# Designing a minibinder for PilT, swap by swap

The target is the bacterial twitching motility protein PilT.

Target sequence: MRYLLDTHIFLWWIVDQPKLSAAAKCVIAAPDHEMYVSAASTWEMIIKSVIGKLSLPPSPEEFIRDQLRINRMLPLPITIEHSLTLATLPMIHKDPFDRMLIAQTIFEEMVLITDDPVIKNYQVNVFPSC

Starting binder sequence: NKSKKIRKKLKKLLEKLTEILKIFRKYGTLSKKDRKEFNKYLEEAEDIVEGEDSKYISDELKKEFKEILKERLLLFAKERERKRKAAQ

Backbone model:
Amino acid sequence: MRYLLDTHIFLWWIVDQPKLSAAAKCVIAAPDHEMYVSAASTWEMIIKSVIGKLSLPPSPEEFIRDQLRINRMLPLPITIEHSLTLATLPMIHKDPFDRMLIAQTIFEEMVLITDDPVIKNYQVNVFPSC
Amino acid sequence: NKSKKIRKKLKKLLEKLTEILKIFRKYGTLSKKDRKEFNKYLEEAEDIVEGEDSKYISDELKKEFKEILKERLLLFAKERERKRKAAQ
């Protein structure tokens, strides 16, 4: 099964966040599942780190790169087809990073791991993180 | 006064968090009890720093909190790596 991690779920996994459910932890840890992290998420994390909204260890880019490798999380690049899929999304969710994750999840036929209740209003497969 | 009370509360929370991080640094892990306490104090500190009371908090205290968040990420990441290697 191919899963896409919401940006916050990636960070919650790293810090063993208690809000992350036991079921979600089992899925993320299972060797027979593929965990993807989108370029949209790394883009969001870098922007937030630069503006002081996310406190990442120095060097933020090396930390993120190392965590993807160590946790065997697969990079998901943003393609033209992903961005064109945005045109099919109703304007329910306004965060451009979350909208890209939704579009990628739909186009790639993945399952999005998230706790965001607004995302349930899209025709997208969701695995609840809480 | 309210401003002084909130700053004092945050200072105490940061001291508790720092003490637990010293234990984490020394042993590479936290007991179940220390982990629960750390998460509780962290949530309380986040509520102050990111909530309406943030206006009462000095830039210096906010910076100290951010350094705690950075070290938290590093220590938990190292712990996860050790556990993953041990499971091989």
């Amino acid at each position: 099964m191919r899963y896409l991690l919401d940006t916050h779920i990636f960070l919650w996994w790293i810090v063993d966040q208690p809000k992350l459910s036991a079921a979600a932890k089992c899925v993320i840890a299972a060797p027979d599942h593929e965990m993807y992290v989108s370029a949209a998420s790394t883009w969001e994390m870098i922007i937030k780190s630069v503006i002081g909204k996310l406190s990442l260890p120095p060097s933020p880019e090396e930390f993120i790169r190392d965590q993807l490798r160590i946790n065997r999380m697969l990079p998901l690049p943003i393609t033209i087809e992903h961005s064109l899929t945005l045109a099919t999304l109703p304007m329910i969710h306004k965060d451009p990073f979350d909208r890209m994750l939704i579009a990628q999840t739909i186009f790639e036929e993945m399952v999005l791991i998230t706790d965001d209740p607004v995302i349930k209003n899209y025709q997208v497969n969701v695995f609840p993180s809480c | 006064n309210k401003s002084k009370k909130i700053r004092k509360k945050l200072k105490k929370l940061l001291e508790k968090l720092t003490e637990i991080l010293k234990i984490f640094r020394k042993y590479g892990t936290l007991s179940k009890k220390d982990r629960k306490e750390f998460n509780k104090y962290l949530e309380e500190a986040e509520d102050i720093v990111e909530g309406e009371d943030s206006k009462y908090i000095s830039d210096e205290l906010k910076k100290e909190f951010k350094e705690i968040l950075k070290e938290r990420l590093l220590l938990f990441a190292k712990e996860r790596e050790r556990k993953r290697k041990a499971a091989q």

Every structure here is computed, and every verdict on binding is a prediction drawn from a modeled interface rather than a measurement.

## 1. What does A77N do?

Ala77, on the binder's fourth helix, rests against PilT's Phe63 in the reference, meaning the best design so far and for now the starting one. The swap is predicted to be very harmful, and it is dropped. No reliable bound arrangement emerges, perhaps because a larger, polar side chain fits poorly against the aromatic ring.

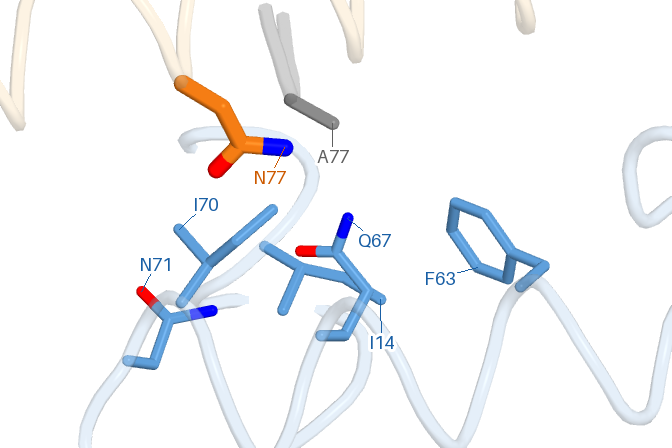
A77N near PilT's Phe63, Gln67 and Ile70, with the old side chain in gray, the new one in orange and target residues in blue. The close-ups each come from a single predicted structure, whose polar contacts are dashed; some don't hold up in repeat predictions, and the text doesn't count them.

## 2. How does F76Y/R80D/E81H fare?

The binder's Phe76 lies against target Val15 and Asp16, and its Glu81 against target Ile70. Its Arg80 packs against PilT's Trp13, hydrogen-bonds to that residue's backbone and forms a salt bridge with Asp16. Together the swaps are predicted to be severely harmful, so the reference stands. The binder cannot be placed with confidence. Repulsion between its new Asp80 and the target's Asp16 is plausible, though any of the swaps could contribute.

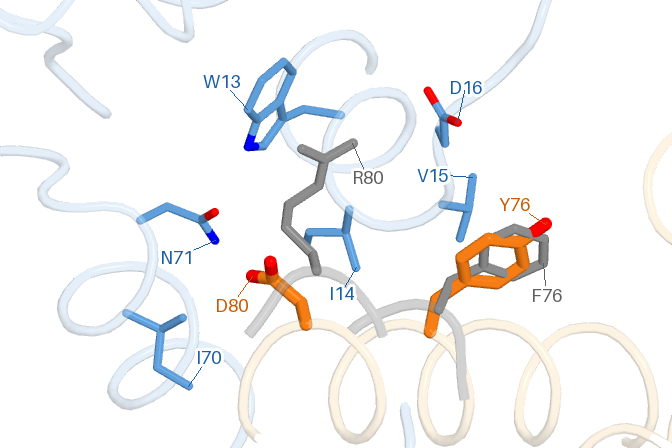
F76Y and R80D beside target Trp13, Val15 and Asp16.

## 3. What comes of K70A/L73M/L74E?

Binder Leu73 sits in a hydrophobic patch made of PilT's Ile14, Val15, Leu56, Pro57 and Phe63. Nearby, the binder's Lys70 meets target Ser55 and Leu56, while its Leu74 only grazes Pro57. This candidate is predicted to be harmful and is set aside. Ala70 keeps Ser55 but loses Leu56, Met73 trades Ile14 for target Leu11, and Glu74 settles against Pro57. The cost may come from lost packing or from a charge beside the nonpolar patch.

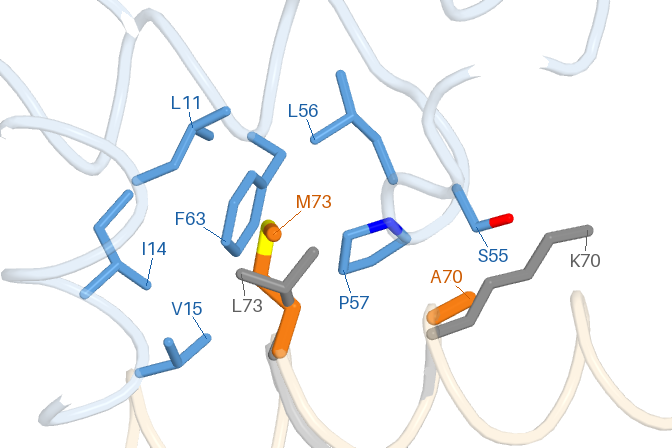
L73M and K70A among target Leu11, Ile14, Ser55, Leu56 and Pro57.

## 4. What happens with R35N?

Arg35, on the binder's second helix, forms a salt bridge with target Asp16. Asparagine here is predicted to be highly harmful and is not kept. The model yields no convincing complex. A short, neutral side chain cannot supply the charge pairing, which this version of the interface seems to rely on.

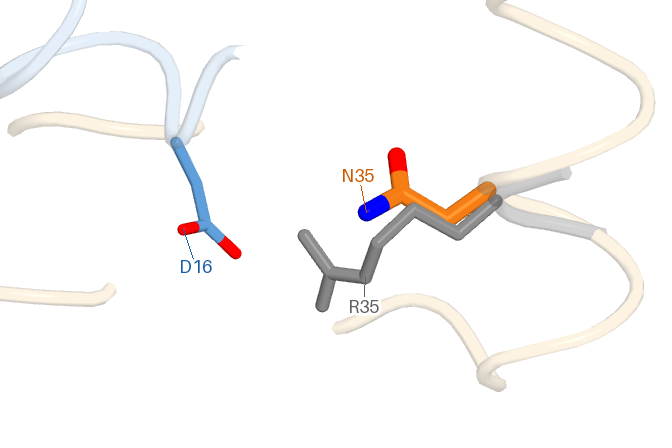
R35N laid onto the reference pose, next to target Asp16.

## 5. Where does R72E/L74F/A77E lead?

The binder's Arg72 leans on target Val15, its Leu74 brushes target Pro57, and its Ala77 meets target Phe63. The prediction is that the trio is very harmful, leaving the reference unchanged. There is no trustworthy pose to inspect. Glutamate against Phe63 is one suspect, given candidate 1, but its effect cannot be separated from the others.

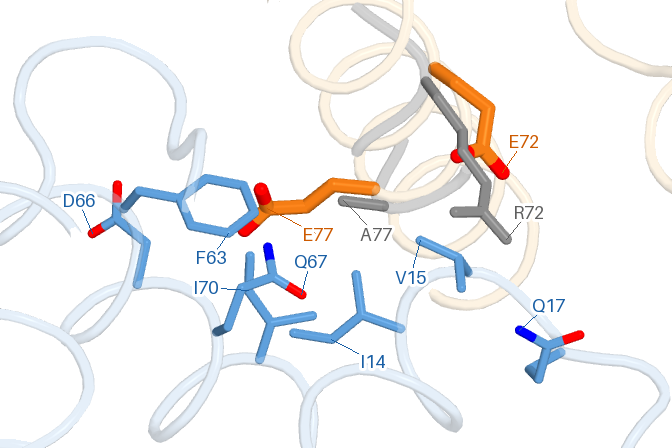
A77E and R72E overlaid on the reference pose, with target Val15, Phe63 and Asp66.

## 6. What about A77K?

This swap puts a long, positive side chain where binder Ala77 touches target Phe63. It is predicted to be strongly harmful, and alanine stays. The binder again finds no dependable position. Since candidates with neutral polar, negative and positive residues here all fare badly, the site probably suits something small and nonpolar.

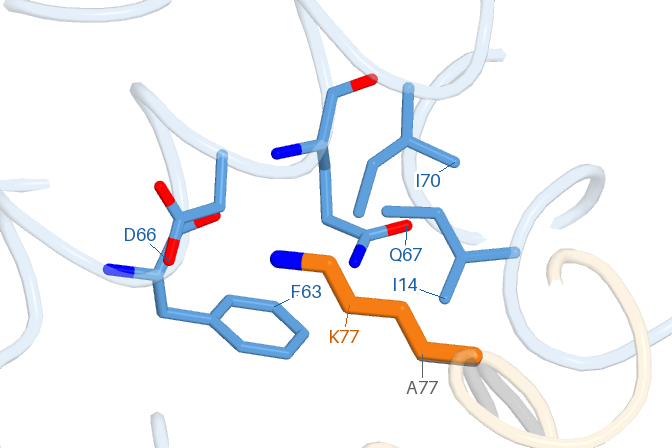
A77K placed on the reference pose, near target Phe63, Asp66 and Ile70.

## 7. How does L69F/K70A/L73E compare?

Binder Leu69 and Lys70 both touch target Ser55, with Lys70 also reaching target Leu56, and binder Leu73 occupies the hydrophobic patch. Predicted to be very harmful, the combination is discarded. Its bound geometry is uncertain. Burying glutamate among nonpolar side chains is a likely penalty, because the charge must shed water without gaining a partner, though the other swaps may add to it.

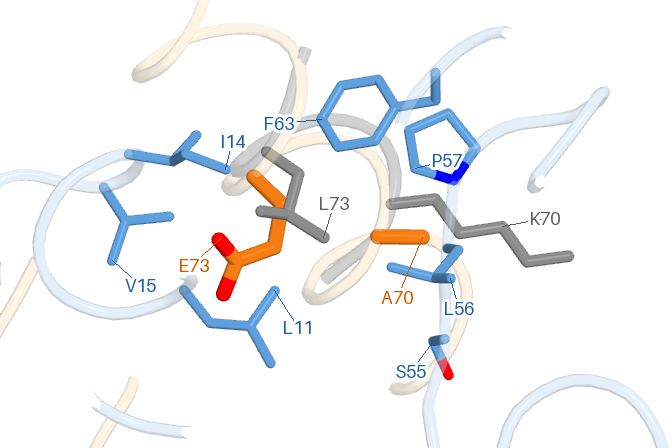
L73E and K70A laid onto the reference pose, with target Val15, Ser55, Leu56 and Phe63.

## 8. What does L73M do on its own?

Binder Leu73 contacts PilT's Ile14, Val15, Leu56, Pro57 and Phe63. Methionine is predicted to be helpful, and this candidate becomes the reference. Met73 touches the same residues, so the contacts alone do not explain the gain; its flexible, nonpolar chain may simply fit them better. The result suggests that candidate 3 suffers from K70A, L74E or the way its swaps combine.

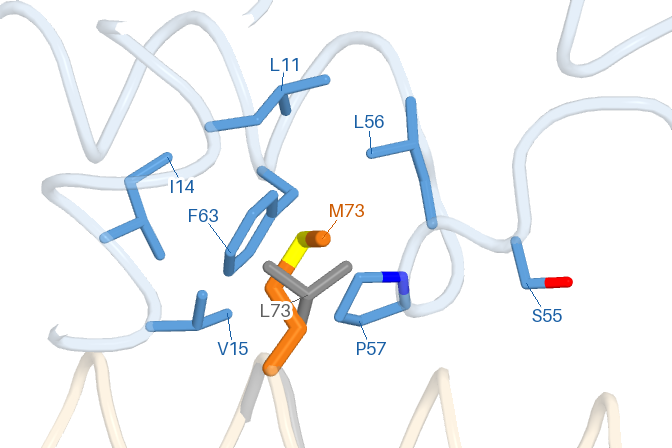
L73M amid target Ile14, Val15, Leu56, Pro57 and Phe63.

## 9. What is the effect of R35M/L69M/E81G?

The binder's Arg35 pairs with target Asp16, while its Leu69 and Glu81 rest on target Ser55 and Ile70, respectively. The set is predicted to be very harmful and goes no further. Met35 has no lasting contact, Met69 only skims Ser55, and Gly81 hardly reaches Ile70. Loosening several anchors at once probably accounts for this, and glycine may also destabilize the helix.

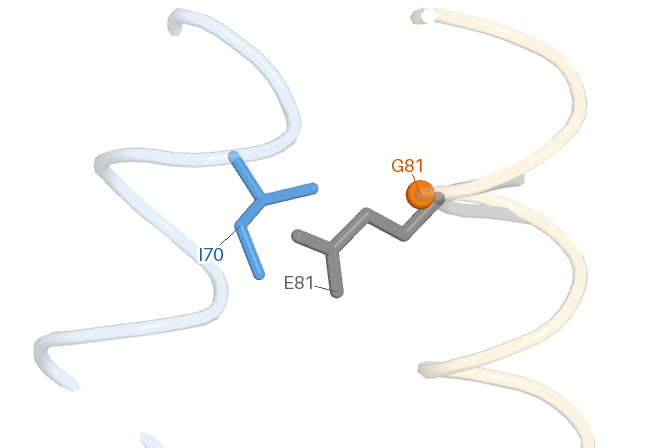
E81G beside target Ile70.

## 10. How does F76D/R80D/E81D turn out?

Binder Phe76 covers target Val15 and Asp16, binder Arg80 engages target Trp13 and Asp16, and binder Glu81 touches target Ile70. The aspartates are predicted to be severely harmful, and none is retained. No credible complex forms in the model. Likely reasons are the missing aromatic surface and a cluster of negative charge near Asp16.

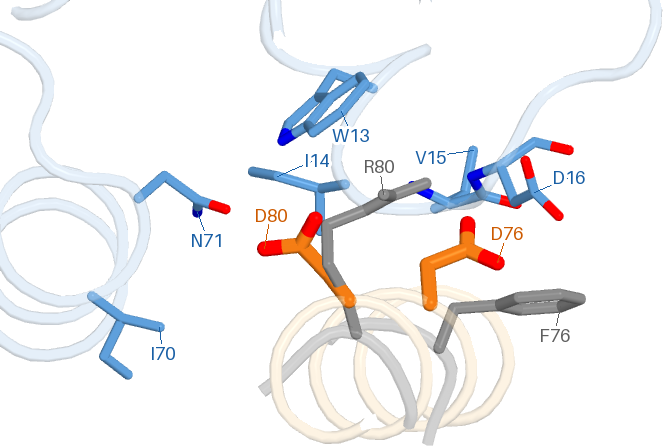
F76D and R80D superimposed on the reference pose, by target Trp13, Val15 and Asp16.

## 11. What follows from L69M/L74M/F76M?

In the current reference, the binder's Leu69 contacts target Ser55, its Leu74 target Pro57, and its Phe76 target Val15 and Asp16. Methionine at all three is predicted to be highly harmful, so the reference holds. The candidate lacks a well-defined placement. All these side chains remain nonpolar, which suggests that shape matters at one or more of the positions.

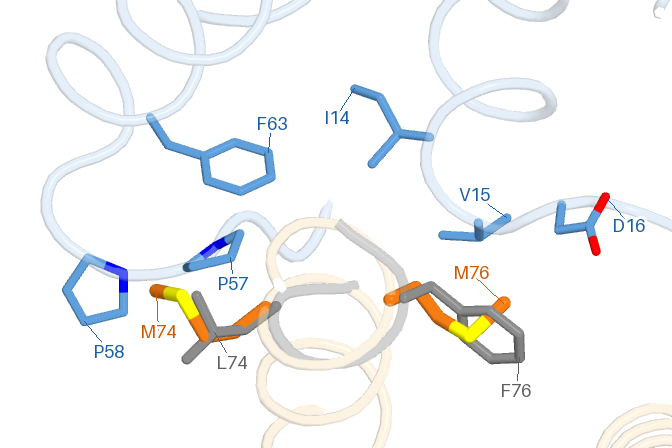
F76M and L74M with target Val15, Asp16 and Pro57.

## 12. What does K66Y/E81L/Q88D bring?

Binder Lys66 hydrogen-bonds to the backbone of target Gly52, binder Glu81 lies on target Ile70, and the binder's terminal Gln88 just reaches PilT's Arg72. These swaps are predicted to be very harmful and are left behind. Without a reliable pose, the contacts offer no explanation, and no single swap can be blamed.

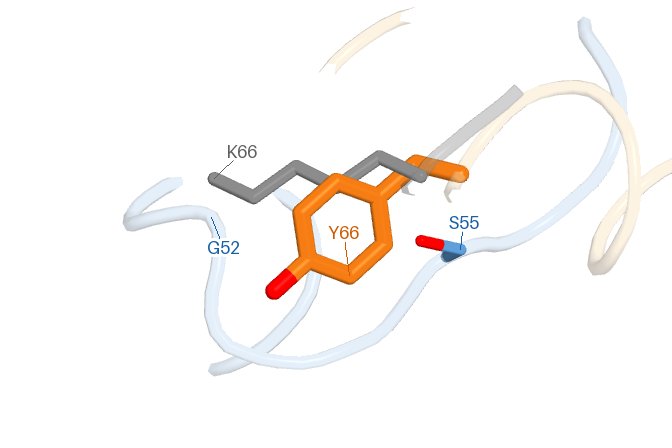
K66Y near target Gly52 and Ser55.

## 13. How does L14I/K32E/N39W fare?

The binder's Leu14 and Lys32 make no steady contact with PilT, while its Asn39, on the second helix, touches target Pro18. The candidate is predicted to be helpful, and all three swaps join L73M in the reference. Binder Ile14 and Glu32 stay out of contact, but Trp39 spreads across target Val15, Gln17 and Pro18. A broad ring covering more of this surface is the likeliest source of the gain, although N39W is not tested alone.

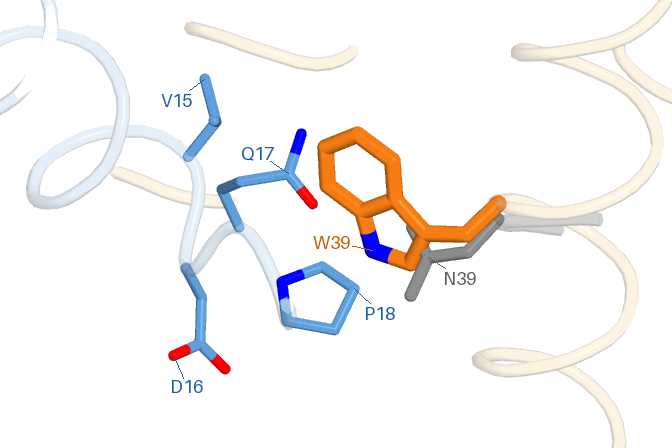
N39W alongside target Val15, Gln17 and Pro18.

## 14. What happens with K66Q?

Binder Lys66 donates a hydrogen bond to the backbone of target Gly52. The swap is predicted to be harmless, leaving things about level, and the reference keeps lysine. Gln66 makes only glancing contact with target Gly52 and Ser55, so the hydrogen bond appears to contribute little.

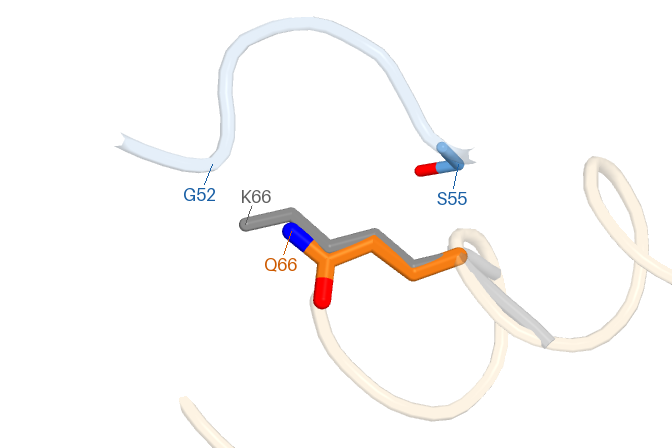
K66Q next to target Gly52 and Ser55.

## 15. What comes of W39R/R72Y/F76L?

The binder's Trp39, Arg72 and Phe76 all touch target Val15. Trp39 also covers PilT's Gln17 and Pro18, and Phe76 reaches its Asp16. Changing them together is predicted to be strongly harmful, and the candidate is rejected. The model cannot settle on a bound position. Removing the tryptophan and phenylalanine rings may undo the packing around Val15, with the new tyrosine unable to compensate.

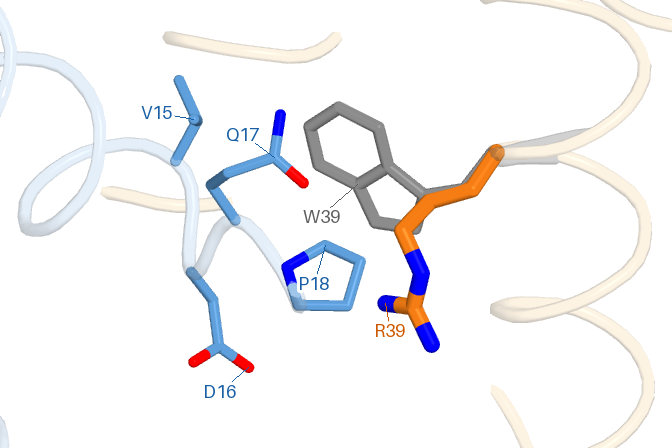
W39R laid onto the reference pose, with target Val15, Gln17 and Pro18.

## 16. Where does K66M/M73R/Q88D lead?

Binder Lys66 bonds to target Gly52, binder Met73 fills the hydrophobic patch, and binder Gln88 now has no stable partner. The combination is predicted to be very harmful and is not adopted. No clear pose results. Arginine in the patch is a reasonable suspect, especially as position 66 tolerates glutamine, but this candidate cannot establish that.

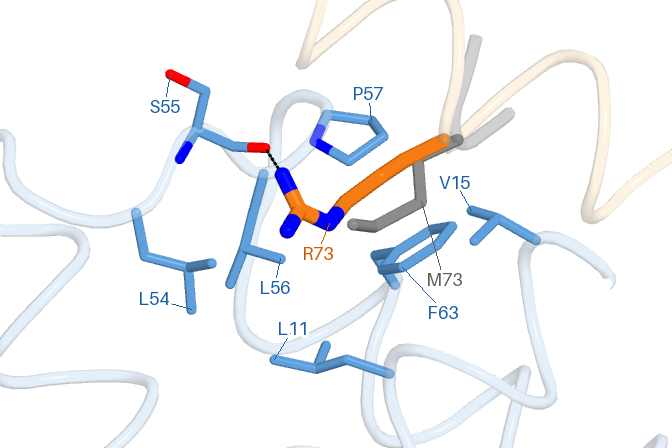
M73R among target Val15, Leu56, Pro57 and Phe63.

## 17. What does M73R do on its own?

Binder Met73 nestles among target Ile14, Val15, Leu56, Pro57 and Phe63. Even alone, the swap is predicted to be very harmful, so methionine remains. Arg73 keeps Val15 and Pro57 and hydrogen-bonds to the backbone of target Ser55, but gives up Ile14, Leu56 and Phe63. Binder Phe76 also loses target Asp16. The new bond apparently cannot repay the lost nonpolar packing, and this swap could be enough to explain candidate 16.

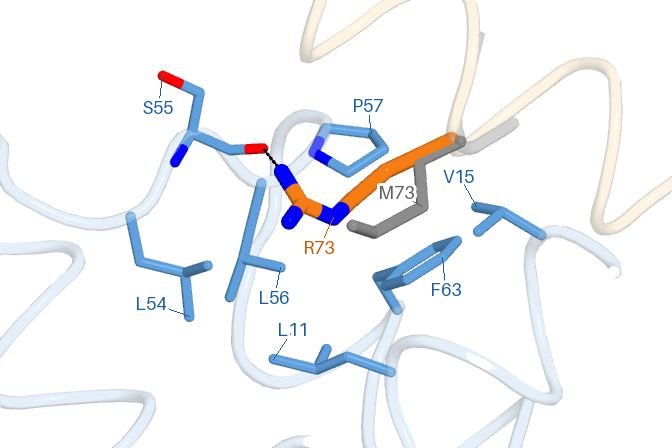
M73R with target Val15, Ser55, Pro57 and Phe63.

## 18. What is the effect of N1S/E15K/R80V?

The binder's Asn1 and Glu15 have no steady target contact. Its Arg80 holds PilT's Trp13 through packing and a backbone hydrogen bond, and forms a salt bridge with target Asp16. This set is predicted to be helpful and becomes the reference.

Binder Ser1 and Lys15 remain out of contact, while Val80 sits against target Val15 and Asp16. Other contacts shift as well. Binder Arg84 takes over the packing and hydrogen bond at Trp13, and binder Glu43 gains a salt bridge with target Lys19. Meanwhile the binder's Arg35, Arg72 and Met73 lose target Asp16, Val15 and Leu56, respectively. A compact valine may add nonpolar packing while making room for Arg84, though the other swaps could play a part.

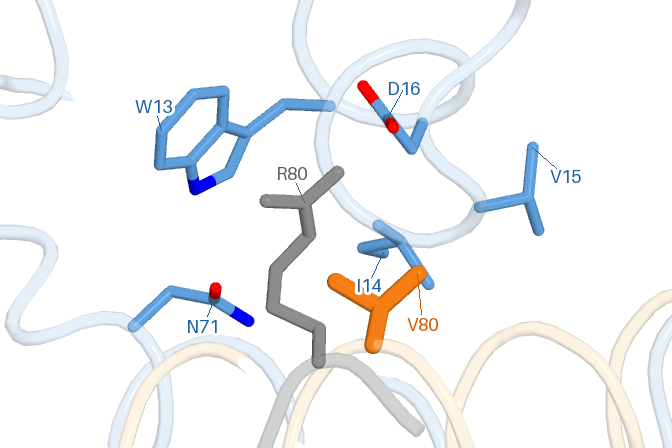
R80V near target Trp13, Val15 and Asp16.

## Which design comes out best?

Candidate 18 does, carrying N1S/L14I/E15K/K32E/N39W/L73M/R80V. It is predicted to be far better than the starting design, and its interface is modeled with confidence.

Final binder sequence: SKSKKIRKKLKKLIKKLTEILKIFRKYGTLSEKDRKEFWKYLEEAEDIVEGEDSKYISDELKKEFKEILKERMLLFAKEVERKRKAAQ

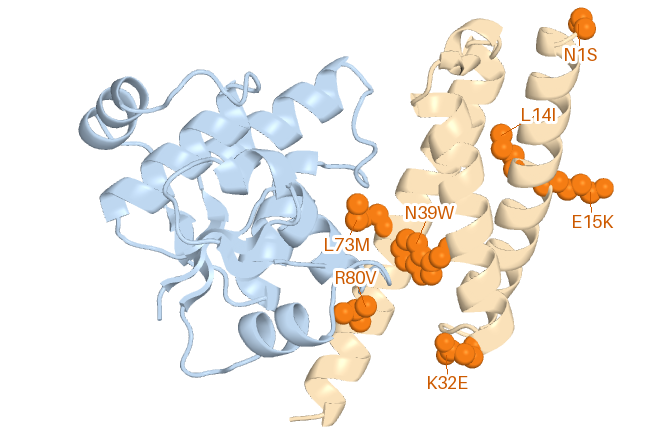
The whole final complex, with PilT in pale blue, the binder in pale orange and side chains that differ from the start as orange spheres.

## What does PilT want from a binder?

The predictions favor well-fitted nonpolar side chains over PilT's Val15, Pro57 and Phe63, mostly supplied by the binder's fourth helix. On the binder, that means methionine at 73, a small alanine at 77, and probably leucine at 74 and phenylalanine at 76. Tryptophan at 39 and valine at 80 extend the cover around target Val15, although each arrives together with other swaps.

Around this core, the favored design keeps Leu69 and Lys70 against target Ser55, and Glu81 against target Ile70. Its Arg84 bonds to the backbone of target Trp13, and its Glu43 pairs with target Lys19. Polar links seem more negotiable than the core: binder position 66 accepts glutamine, and the salt bridge from binder Arg35 to target Asp16, apparently important at the start, is absent at the end even though the arginine remains.

The predictions argue against a charge at binder position 73 and against larger polar or charged residues at 77. With less certainty, since the evidence comes from combined swaps, they also discourage acidic residues at 76 and 80, close to PilT's Asp16, and the removal of the aromatic rings that cover its Val15.